# Fitting a minibinder to catechol 2,3-dioxygenase

The surface covered by this binder is a patch of strands and neighbouring loops on catechol 2,3-dioxygenase from Actinomycetota, where aromatic and aliphatic side chains mix with acidic ones. The 73-residue minibinder meets it mainly with its third and fourth helices. All structures and binding outcomes here come from prediction, not from experiment.

Target: MQFSKFATAILVEDVAATRDFLVEKLGFKVTVDLGWYVDFCHESAESFMFDIVQVDHPSTPEPYRGRPVAGTIFALVVEDAAAEEARLREAGAEIVKACTDEPWGQRHFYVAVPGGLLLELVQMIAPDPAWLAANGL

Starting binder: SERIREMFDQIRRELIAAGATEQLAFLESINPDALTEDEVRQELIELANRLDNAGFHDVAYAVGQDMKFYLKN

Predicted complex (target, then binder):
């Protein structure tokens, strides 16, 4: 199967709250706002295609209507994860898991975005040499 | 532009299929050649609001997706 574009529509409990967090805390820009549907862009990524949709809006097929986003992690790769964590904590964001270095080469933390979306902010770091050796790498 | 004309053709087909005759008349009142892309976006936001208010929720969502896929940021 081939496709030409990839986009996501994320069902959220409170579109305004999710929108405001993404705009005010993460620097997203709104390109379309229908109240129940908001589309974004971001200076960091020209082809960034996602929108948020009010979870109970009738445009969603009935078996999935009223089912907010779950089991999904929205990941952004950043220059300095510790600095972003400190900034977001000071701004009142809910840090779900504090910034941690993983031996395979990631420094990351998790934020609860209002409306039910889980956000991960990742800094690429050098892997742990002992871990590499232990795994034959 | 050819991209905007393709978008209008897609939206027209969606409106015809749904029987959204008042909203089709609104679409046909728009001359995209006389507008900037931002002005086209604003007219289609109005179209989507009219569709949603009239109960054409699936088509309102489709117009939102059409804007995402055809218009530049």
């Amino acid at each position: 199967m081939q496709f030409s574009k990839f986009a996501t529509a994320i069902l959220v409990e409170d579109v305004a709250a999710t929108r405001d967090f993404l705009v005010e805390k993460l620097g997203f820009k709104v390109t379309v706002d229908l109240g129940w549907y908001v589309d974004f862009c971001h200076e960091s990524a020209e082809s960034f295609m996602f929108d948020i949709v009010q979870v109970d809006h009738p445009s969603t097929p009935e078996p999935y209507r009223g089912r907010p986003v779950a089991g999904t992690i929205f990941a952004l790769v950043v220059e300095d994860a510790a600095a972003e964590e400190a900034r977001l904590r000071e701004a009142g964001a809910e840090i779900v898991k504090a910034c941690t270095d993983e031996p395979w080469g990631q420094r990351h933390f998790y934020v609860a975005v209002p409306g039910g979306l889980l956000l991960e902010l990742v800094q690429m770091i050098a892997p742990d040499p002992a871990w590499l050796a232990a795994n034959g790498l | 532009s050819e991209r905007i004309r393709e978008m209008f053709d897609q939206i027209r087909r969606e409106l015809i299929a749904a029987g959204a005759t008042e909203q089709l008349a609104f679409l046909e009142s728009i001359n995209p050649d006389a507008l900037t892309e931002d002005e086209v976006r604003q007219e289609l936001i109005e179209l989507a609001n009219r569709l949603d208010n009239a109960g054409f929720h699936d088509v309102a969502y489709a117009v939102g997706q059409d804007m995402k896929f055809y218009l530049k940021n």

Every mutation is in the binder. Each mutant is built on and compared with the template, the best design so far, which changes only where stated.

## Gln65 to Phe, Met67 to Ala

In helix 4, Gln65 hydrogen-bonds to the target's Tyr37 and Asp51, and Met67 rests on target Val32. Would this pair of mutations leave binding unaffected?

Prediction: No, binding would drop sharply. No reliable complex emerges. Phenylalanine cannot make those side-chain hydrogen bonds and alanine has little reach, so either could be responsible.

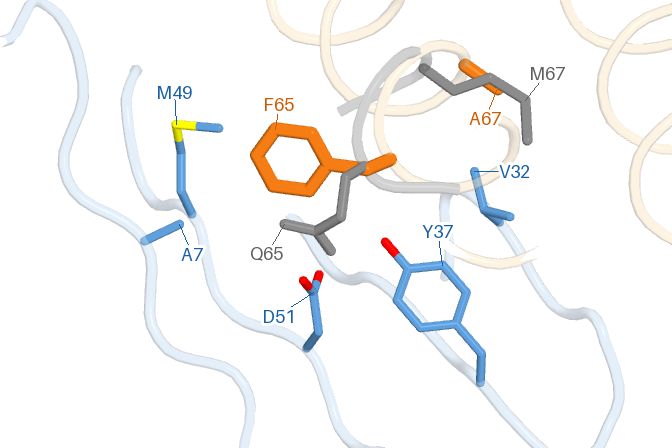
Gln65 to Phe and Met67 to Ala near target Val32, Tyr37 and Asp51, with old side chains gray, new ones orange and target residues blue. Each close-up shows one of several predicted models, with close polar atoms joined by dashes; the text counts only contacts that most of the models share.

## Tyr61 to Asn

Tyr61, also in helix 4, lies against the target's Trp36, Tyr37 and Ser59. Before ordering the asparagine mutant, would you expect it to hurt binding?

Prediction: Yes, binding suffers badly. The binder finds no dependable placement, suggesting that this template relies on the ring's broad contact with the target's aromatics.

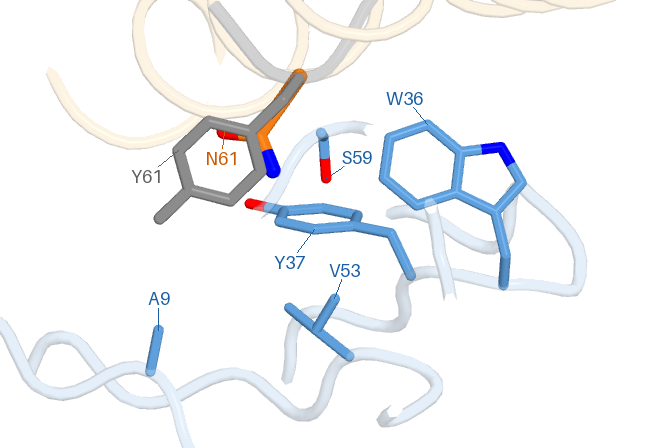
Tyr61 to Asn near target Trp36, Tyr37 and Ser59.

## Ala60 to Tyr, Asn73 to Ser

Ala60 in helix 4 touches target Trp36, and the terminal Asn73 touches target Thr31 and Cys41. Can you tell whether these mutations improve affinity?

Prediction: No, affinity drops steeply. The docking becomes uncertain. Tyrosine may be too large for the space beside Trp36, though the serine could also contribute.

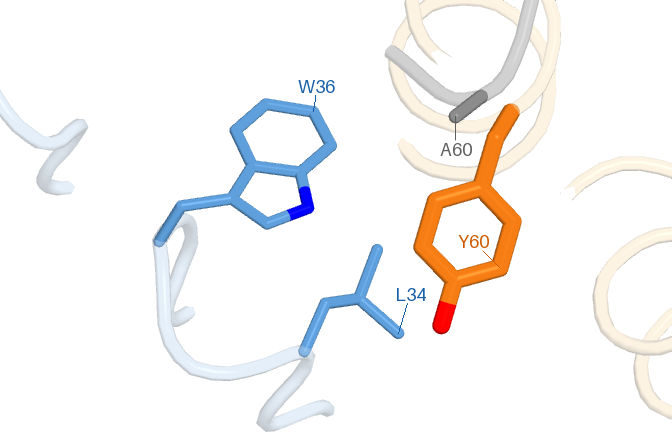
Ala60 to Tyr beside target Leu34 and Trp36.

## Ala60 to Met, Gly64 to Met, Asn73 to Leu

Ala60 and Asn73 sit as before, while the backbone of Gly64, in helix 4, hydrogen-bonds to target Tyr37. Do these three mutations reduce affinity?

Prediction: Yes, affinity seems to decrease greatly. No convincing complex forms. Long side chains at two close-fitting positions could prop the helix off the target, but no mutation is tested alone.

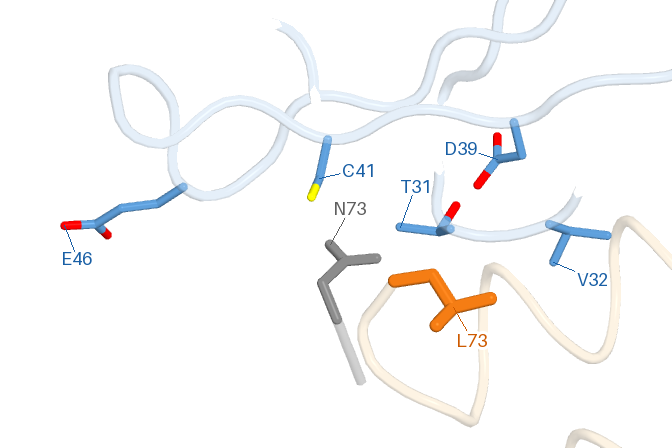
Asn73 to Leu near target Thr31, Val32 and Cys41.

## Ile45 to Asn, Asn73 to Leu

Ile45, in helix 3, covers the target's Val32 and Leu34, and Asn73 meets target Thr31 and Cys41. Is this pair enhancing, neutral or detrimental?

Prediction: Strongly detrimental. The binding position is unresolved. A polar amide probably suits that greasy patch poorly, although Leu73 may share the blame.

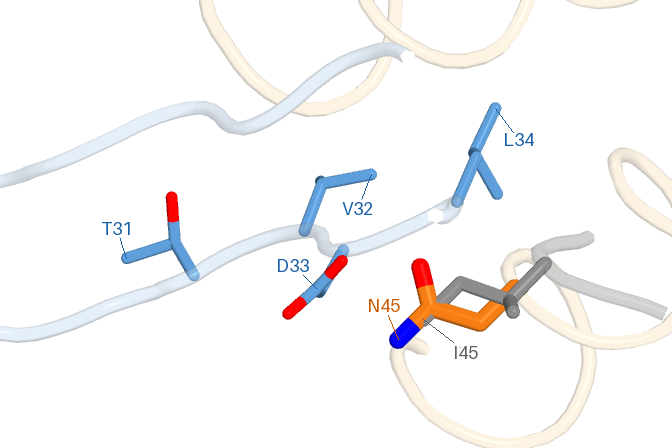
Ile45 to Asn near target Val32 and Leu34.

## Gln65 to Asn, Lys68 to Met

Gln65 hydrogen-bonds to target Tyr37 and Asp51, while Lys68, a turn further along, forms salt bridges with target Asp39 and Asp51. Is it true that binding would be unaffected?

Prediction: No, binding would rise. Asn65 hydrogen-bonds to Tyr37, and Met68 packs against target Ala7, Asp39, Met49 and Asp51. The binder's Lys72 now pairs with Asp39 and hydrogen-bonds to the backbone of target Phe40 and Phe48. Meanwhile, binder Phe69 leaves Ala7, and Asn73 leaves Thr31 and Cys41.

The gain may come from adding nonpolar packing while another lysine takes over the charge pairing, though the two mutations cannot be separated. This mutant becomes the template.

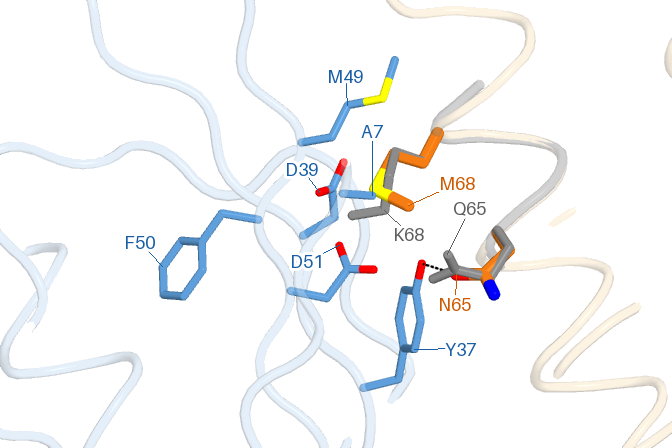
Gln65 to Asn and Lys68 to Met among target Ala7, Tyr37, Asp39, Met49 and Asp51.

## His57 to Ile, Asn65 to Trp, Asn73 to Glu

The binder's His57, in helix 4, contacts the target's own His57 and Pro58. Asn65 hydrogen-bonds to target Tyr37, and Asn73 grazes target Ser47. Do these mutations hurt binding?

Prediction: Yes, binding suffers severely. With no trustworthy complex to inspect, the cause is open, but tryptophan's bulk at position 65 is one candidate.

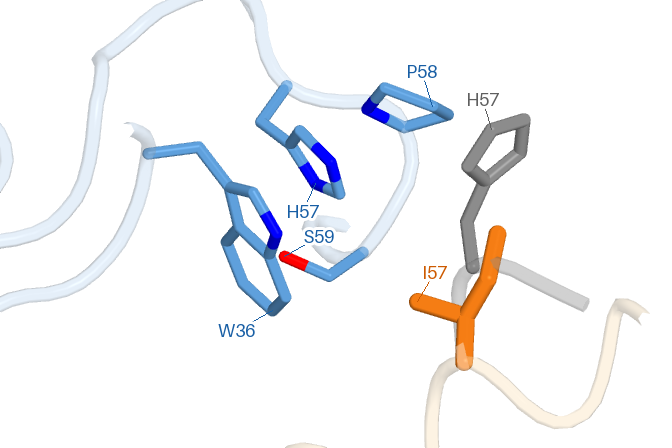
Binder His57 to Ile near target Trp36, His57 and Pro58.

## Gly64 to Ala

Gly64 meets target Tyr37 through a backbone hydrogen bond. Would you say that adding a methyl group improves affinity?

Prediction: Yes, affinity improves. Ala64 packs against Tyr37, although that hydrogen bond and the one from the backbone of binder Asn65 are lost. The methyl probably fills a small gap, and alanine also favors a helix more than glycine does. Ala64 joins the template.

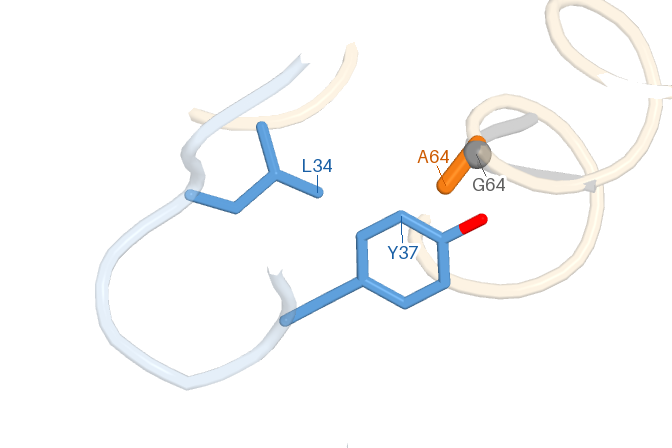
Gly64 to Ala beside target Leu34 and Tyr37.

## Asp52 to Tyr, Met67 to Leu

Asp52, in helix 3, lies against target Trp36 and hydrogen-bonds to both it and target His57. Met67 touches target Val32. Does this pair reduce affinity?

Prediction: Yes, affinity seems to fall a long way. The binder has no clear docking position. Losing the carboxylate is a plausible cause, with leucine's part unknown.

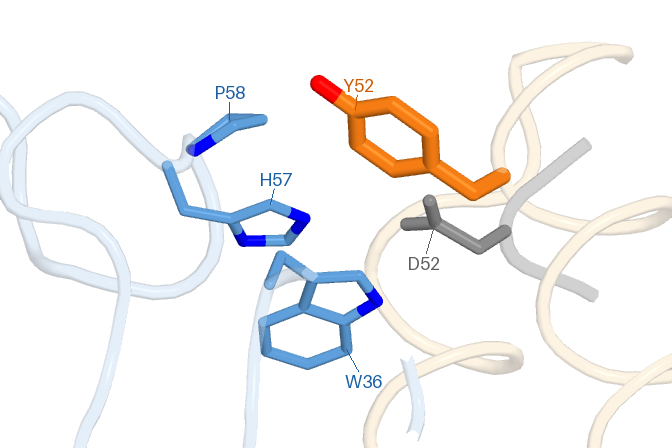
Asp52 to Tyr near target Trp36, His57 and Pro58.

## Asp52 to Phe

Here Asp52, the hydrogen-bond partner of target Trp36 and His57, changes alone. How would you classify the effect: enhancing, neutral or detrimental?

Prediction: Highly detrimental. No credible complex results. Although its target neighbours are aromatic, this position appears to need a hydrogen-bond acceptor, or to lack room for a ring.

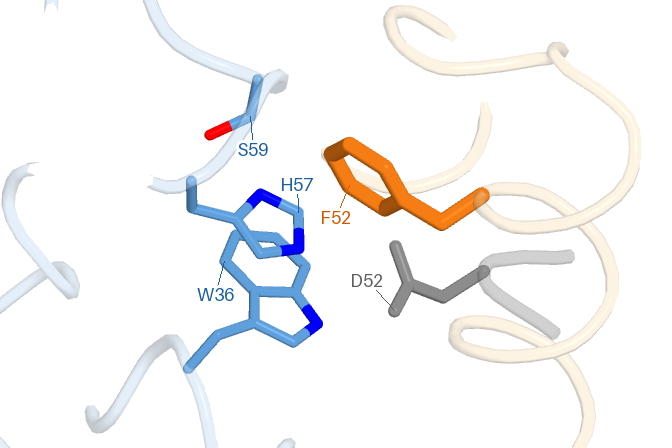
Asp52 to Phe near target Trp36 and His57.

## Asp52 to Trp, Asn65 to Ile, Lys72 to Leu

Asp52 bonds to target Trp36 and His57, and Asn65 now only brushes target Tyr37 and Asp51. Lys72, late in helix 4, engages target Asp39, Met49 and the backbone of Phe40 and Phe48. Would binding be unaffected?

Prediction: No, binding would drop heavily. The complex is again uncertain. Polar groups vanish from both ends of the interface, and either loss might suffice.

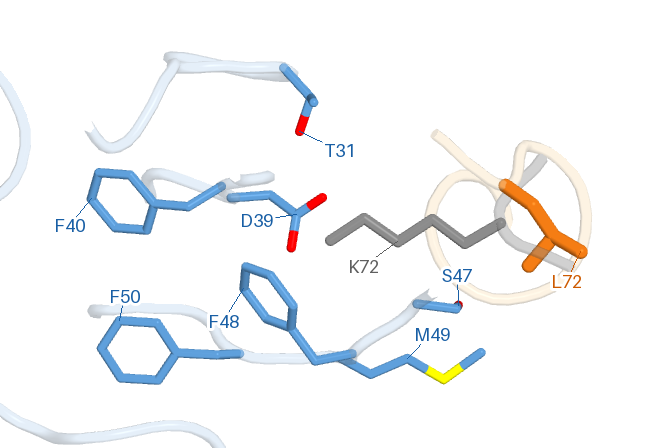
Lys72 to Leu, laid onto the template's pose, near target Asp39, Phe40 and Phe48.

## Arg41 to Asn, Ala64 to Arg, Asn65 to Ser

Arg41, in helix 3, leans on target Val32. Ala64 sits against target Tyr37, and Asn65 lightly touches Tyr37 and Asp51. Before placing an order, would you expect harm to binding?

Prediction: Yes, binding suffers greatly. No firm placement is found. Arginine may overfill the space that suits alanine, though the other mutations could matter too.

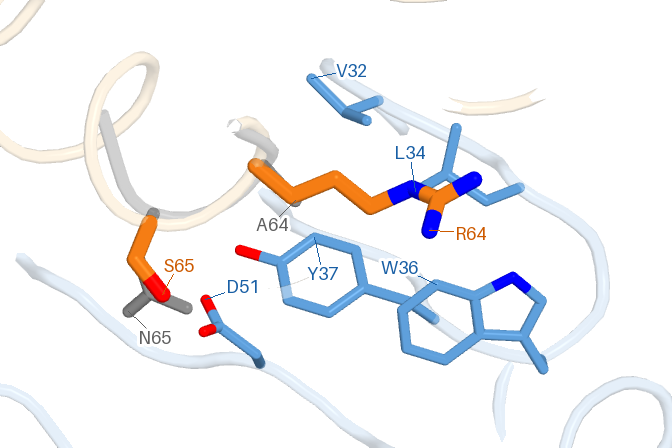
Ala64 to Arg and Asn65 to Ser, laid onto the template's pose, near target Leu34, Tyr37 and Asp51.

## Arg13 to Glu, Asp52 to Glu, Asn65 to Arg

Arg13, in helix 1, has no lasting contact with the target. Asp52 bonds to target Trp36 and His57, and Asn65 skims target Tyr37 and Asp51. Do these mutations improve affinity?

Prediction: Yes, affinity improves greatly. Glu52 packs against both Trp36 and His57, keeping its hydrogen bond only to the histidine. Arg65 lies on Tyr37 and forms a salt bridge with Asp51. Glu13 makes no steady contact, and binder Met68 loses touch with target Ala7.

Longer side chains with suitable charges probably reach their partners better, but no single mutation can take the credit. All three enter the template.

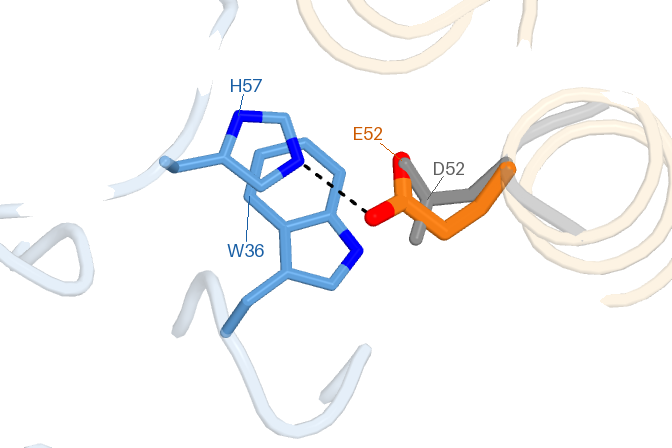
Asp52 to Glu beside target Trp36 and His57.

## Met68 to Leu, Lys72 to Leu

Met68 contacts target Asp39, Met49 and Asp51. Lys72 pairs with Asp39 and hydrogen-bonds to the target's Ser47 and the backbone of Phe40 and Phe48. Do two leucines reduce affinity?

Prediction: Yes, affinity seems to decrease. Leu68 keeps only Met49, and Leu72 has no stable partner. The lost lysine network is a likely cause, perhaps compounded by thinner packing at position 68.

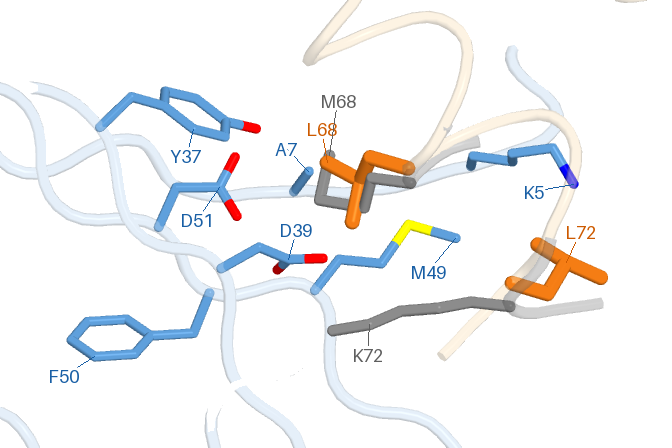
Met68 to Leu and Lys72 to Leu near target Asp39, Met49 and Asp51.

## Ile45 to Tyr

Ile45 spans the target's Val32 and Leu34. Is tyrosine here enhancing, neutral or detrimental?

Prediction: Markedly detrimental. Tyr45 retains Leu34 but loses Val32. A long, flat ring presumably fits this patch less well than a compact, branched side chain.

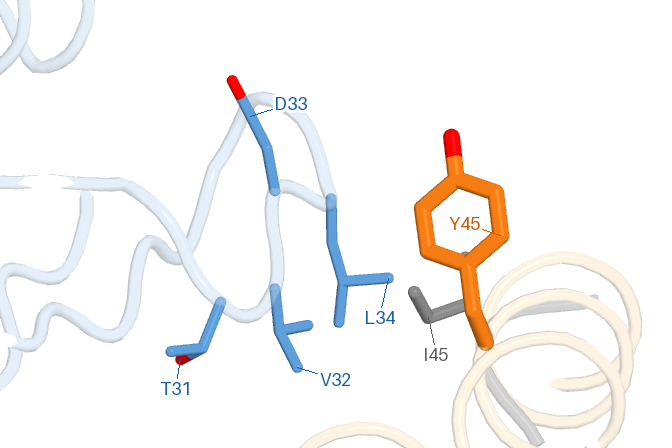
Ile45 to Tyr near target Val32 and Leu34.

## Met68 to Val, Asn73 to Ile

Met68 rests on target Asp39, Met49 and Asp51, while Asn73 makes glancing contact with target Lys5, Ser47 and Met49. Is it true that these mutations leave binding unaffected?

Prediction: Yes, essentially unaffected. Val68 keeps Asp39 and Met49, and the backbone of Ile73 hydrogen-bonds to Ser47. Position 68 seems to accept a smaller nonpolar residue, unless Ile73 offsets a loss. The template stays as it is.

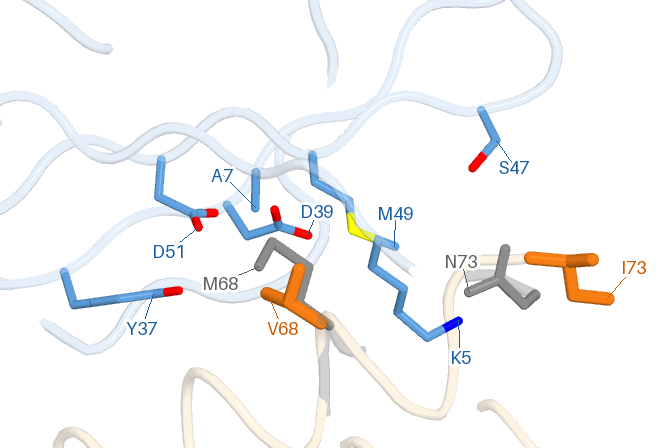
Met68 to Val and Asn73 to Ile near target Asp39, Ser47 and Met49.

## Tyr61 to Asn on the current template

Tyr61 still lies against target Trp36, Tyr37 and Ser59. Does asparagine hurt binding here?

Prediction: No, it is essentially neutral. Asn61 keeps Trp36 and Ser59. Target Tyr37 loses its packing with this position and with binder Arg65, while binder Met68 regains target Ala7. The same mutation is very damaging in the starting design, so the intervening changes probably make the interface less dependent on this ring. The template keeps Tyr61.

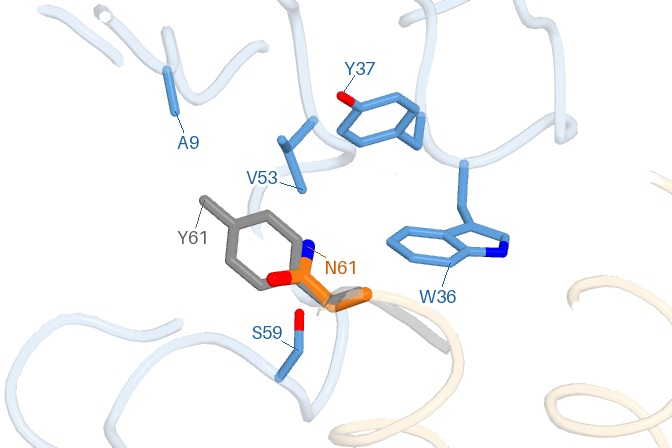
Tyr61 to Asn in the current template, near target Trp36, Tyr37 and Ser59.

## What this target wants from a binder

The best design carries Arg13 to Glu, Asp52 to Glu, Gly64 to Ala, Gln65 to Arg and Lys68 to Met. It is predicted to bind far better than the start, with a confidently modelled interface.

Final binder: SERIREMFDQIREELIAAGATEQLAFLESINPDALTEDEVRQELIELANRLENAGFHDVAYAVARDMMFYLKN

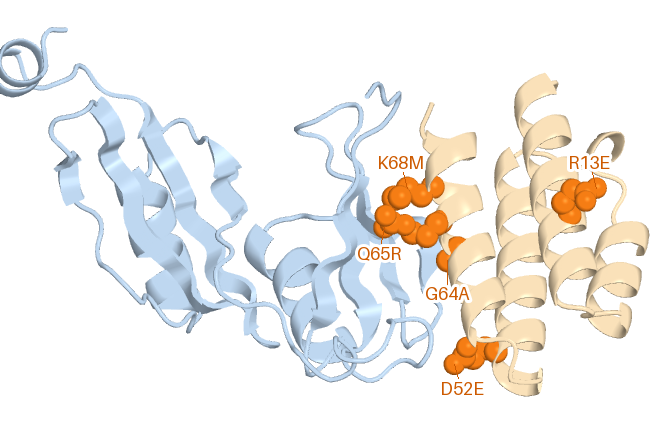
The final complex, with the target pale blue, the binder pale orange and side chains that differ from the start as orange spheres.

The predictions favor a nonpolar core flanked by charged anchors. Binder Ile45 suits target Val32 and Leu34, supported by binder Arg41, Ala48 and Met67. Alanines at 60 and 64 fit against target Trp36 and Tyr37. Binder Met68 and Phe69 cover target Met49, with some latitude at 68, and the ring at 61 matters less once the rest is improved.

For the anchors, the predictions favor an acid at 52 facing target His57, arginine at 65 facing target Asp51, and lysine at 72 reaching target Asp39 and the nearby backbone. Single mutations argue against phenylalanine at 52 and tyrosine at 45. Combined mutations warn, less directly, against bulk at 60 or 64, aromatics at 65, a polar residue at 45 and removing the charge at 72.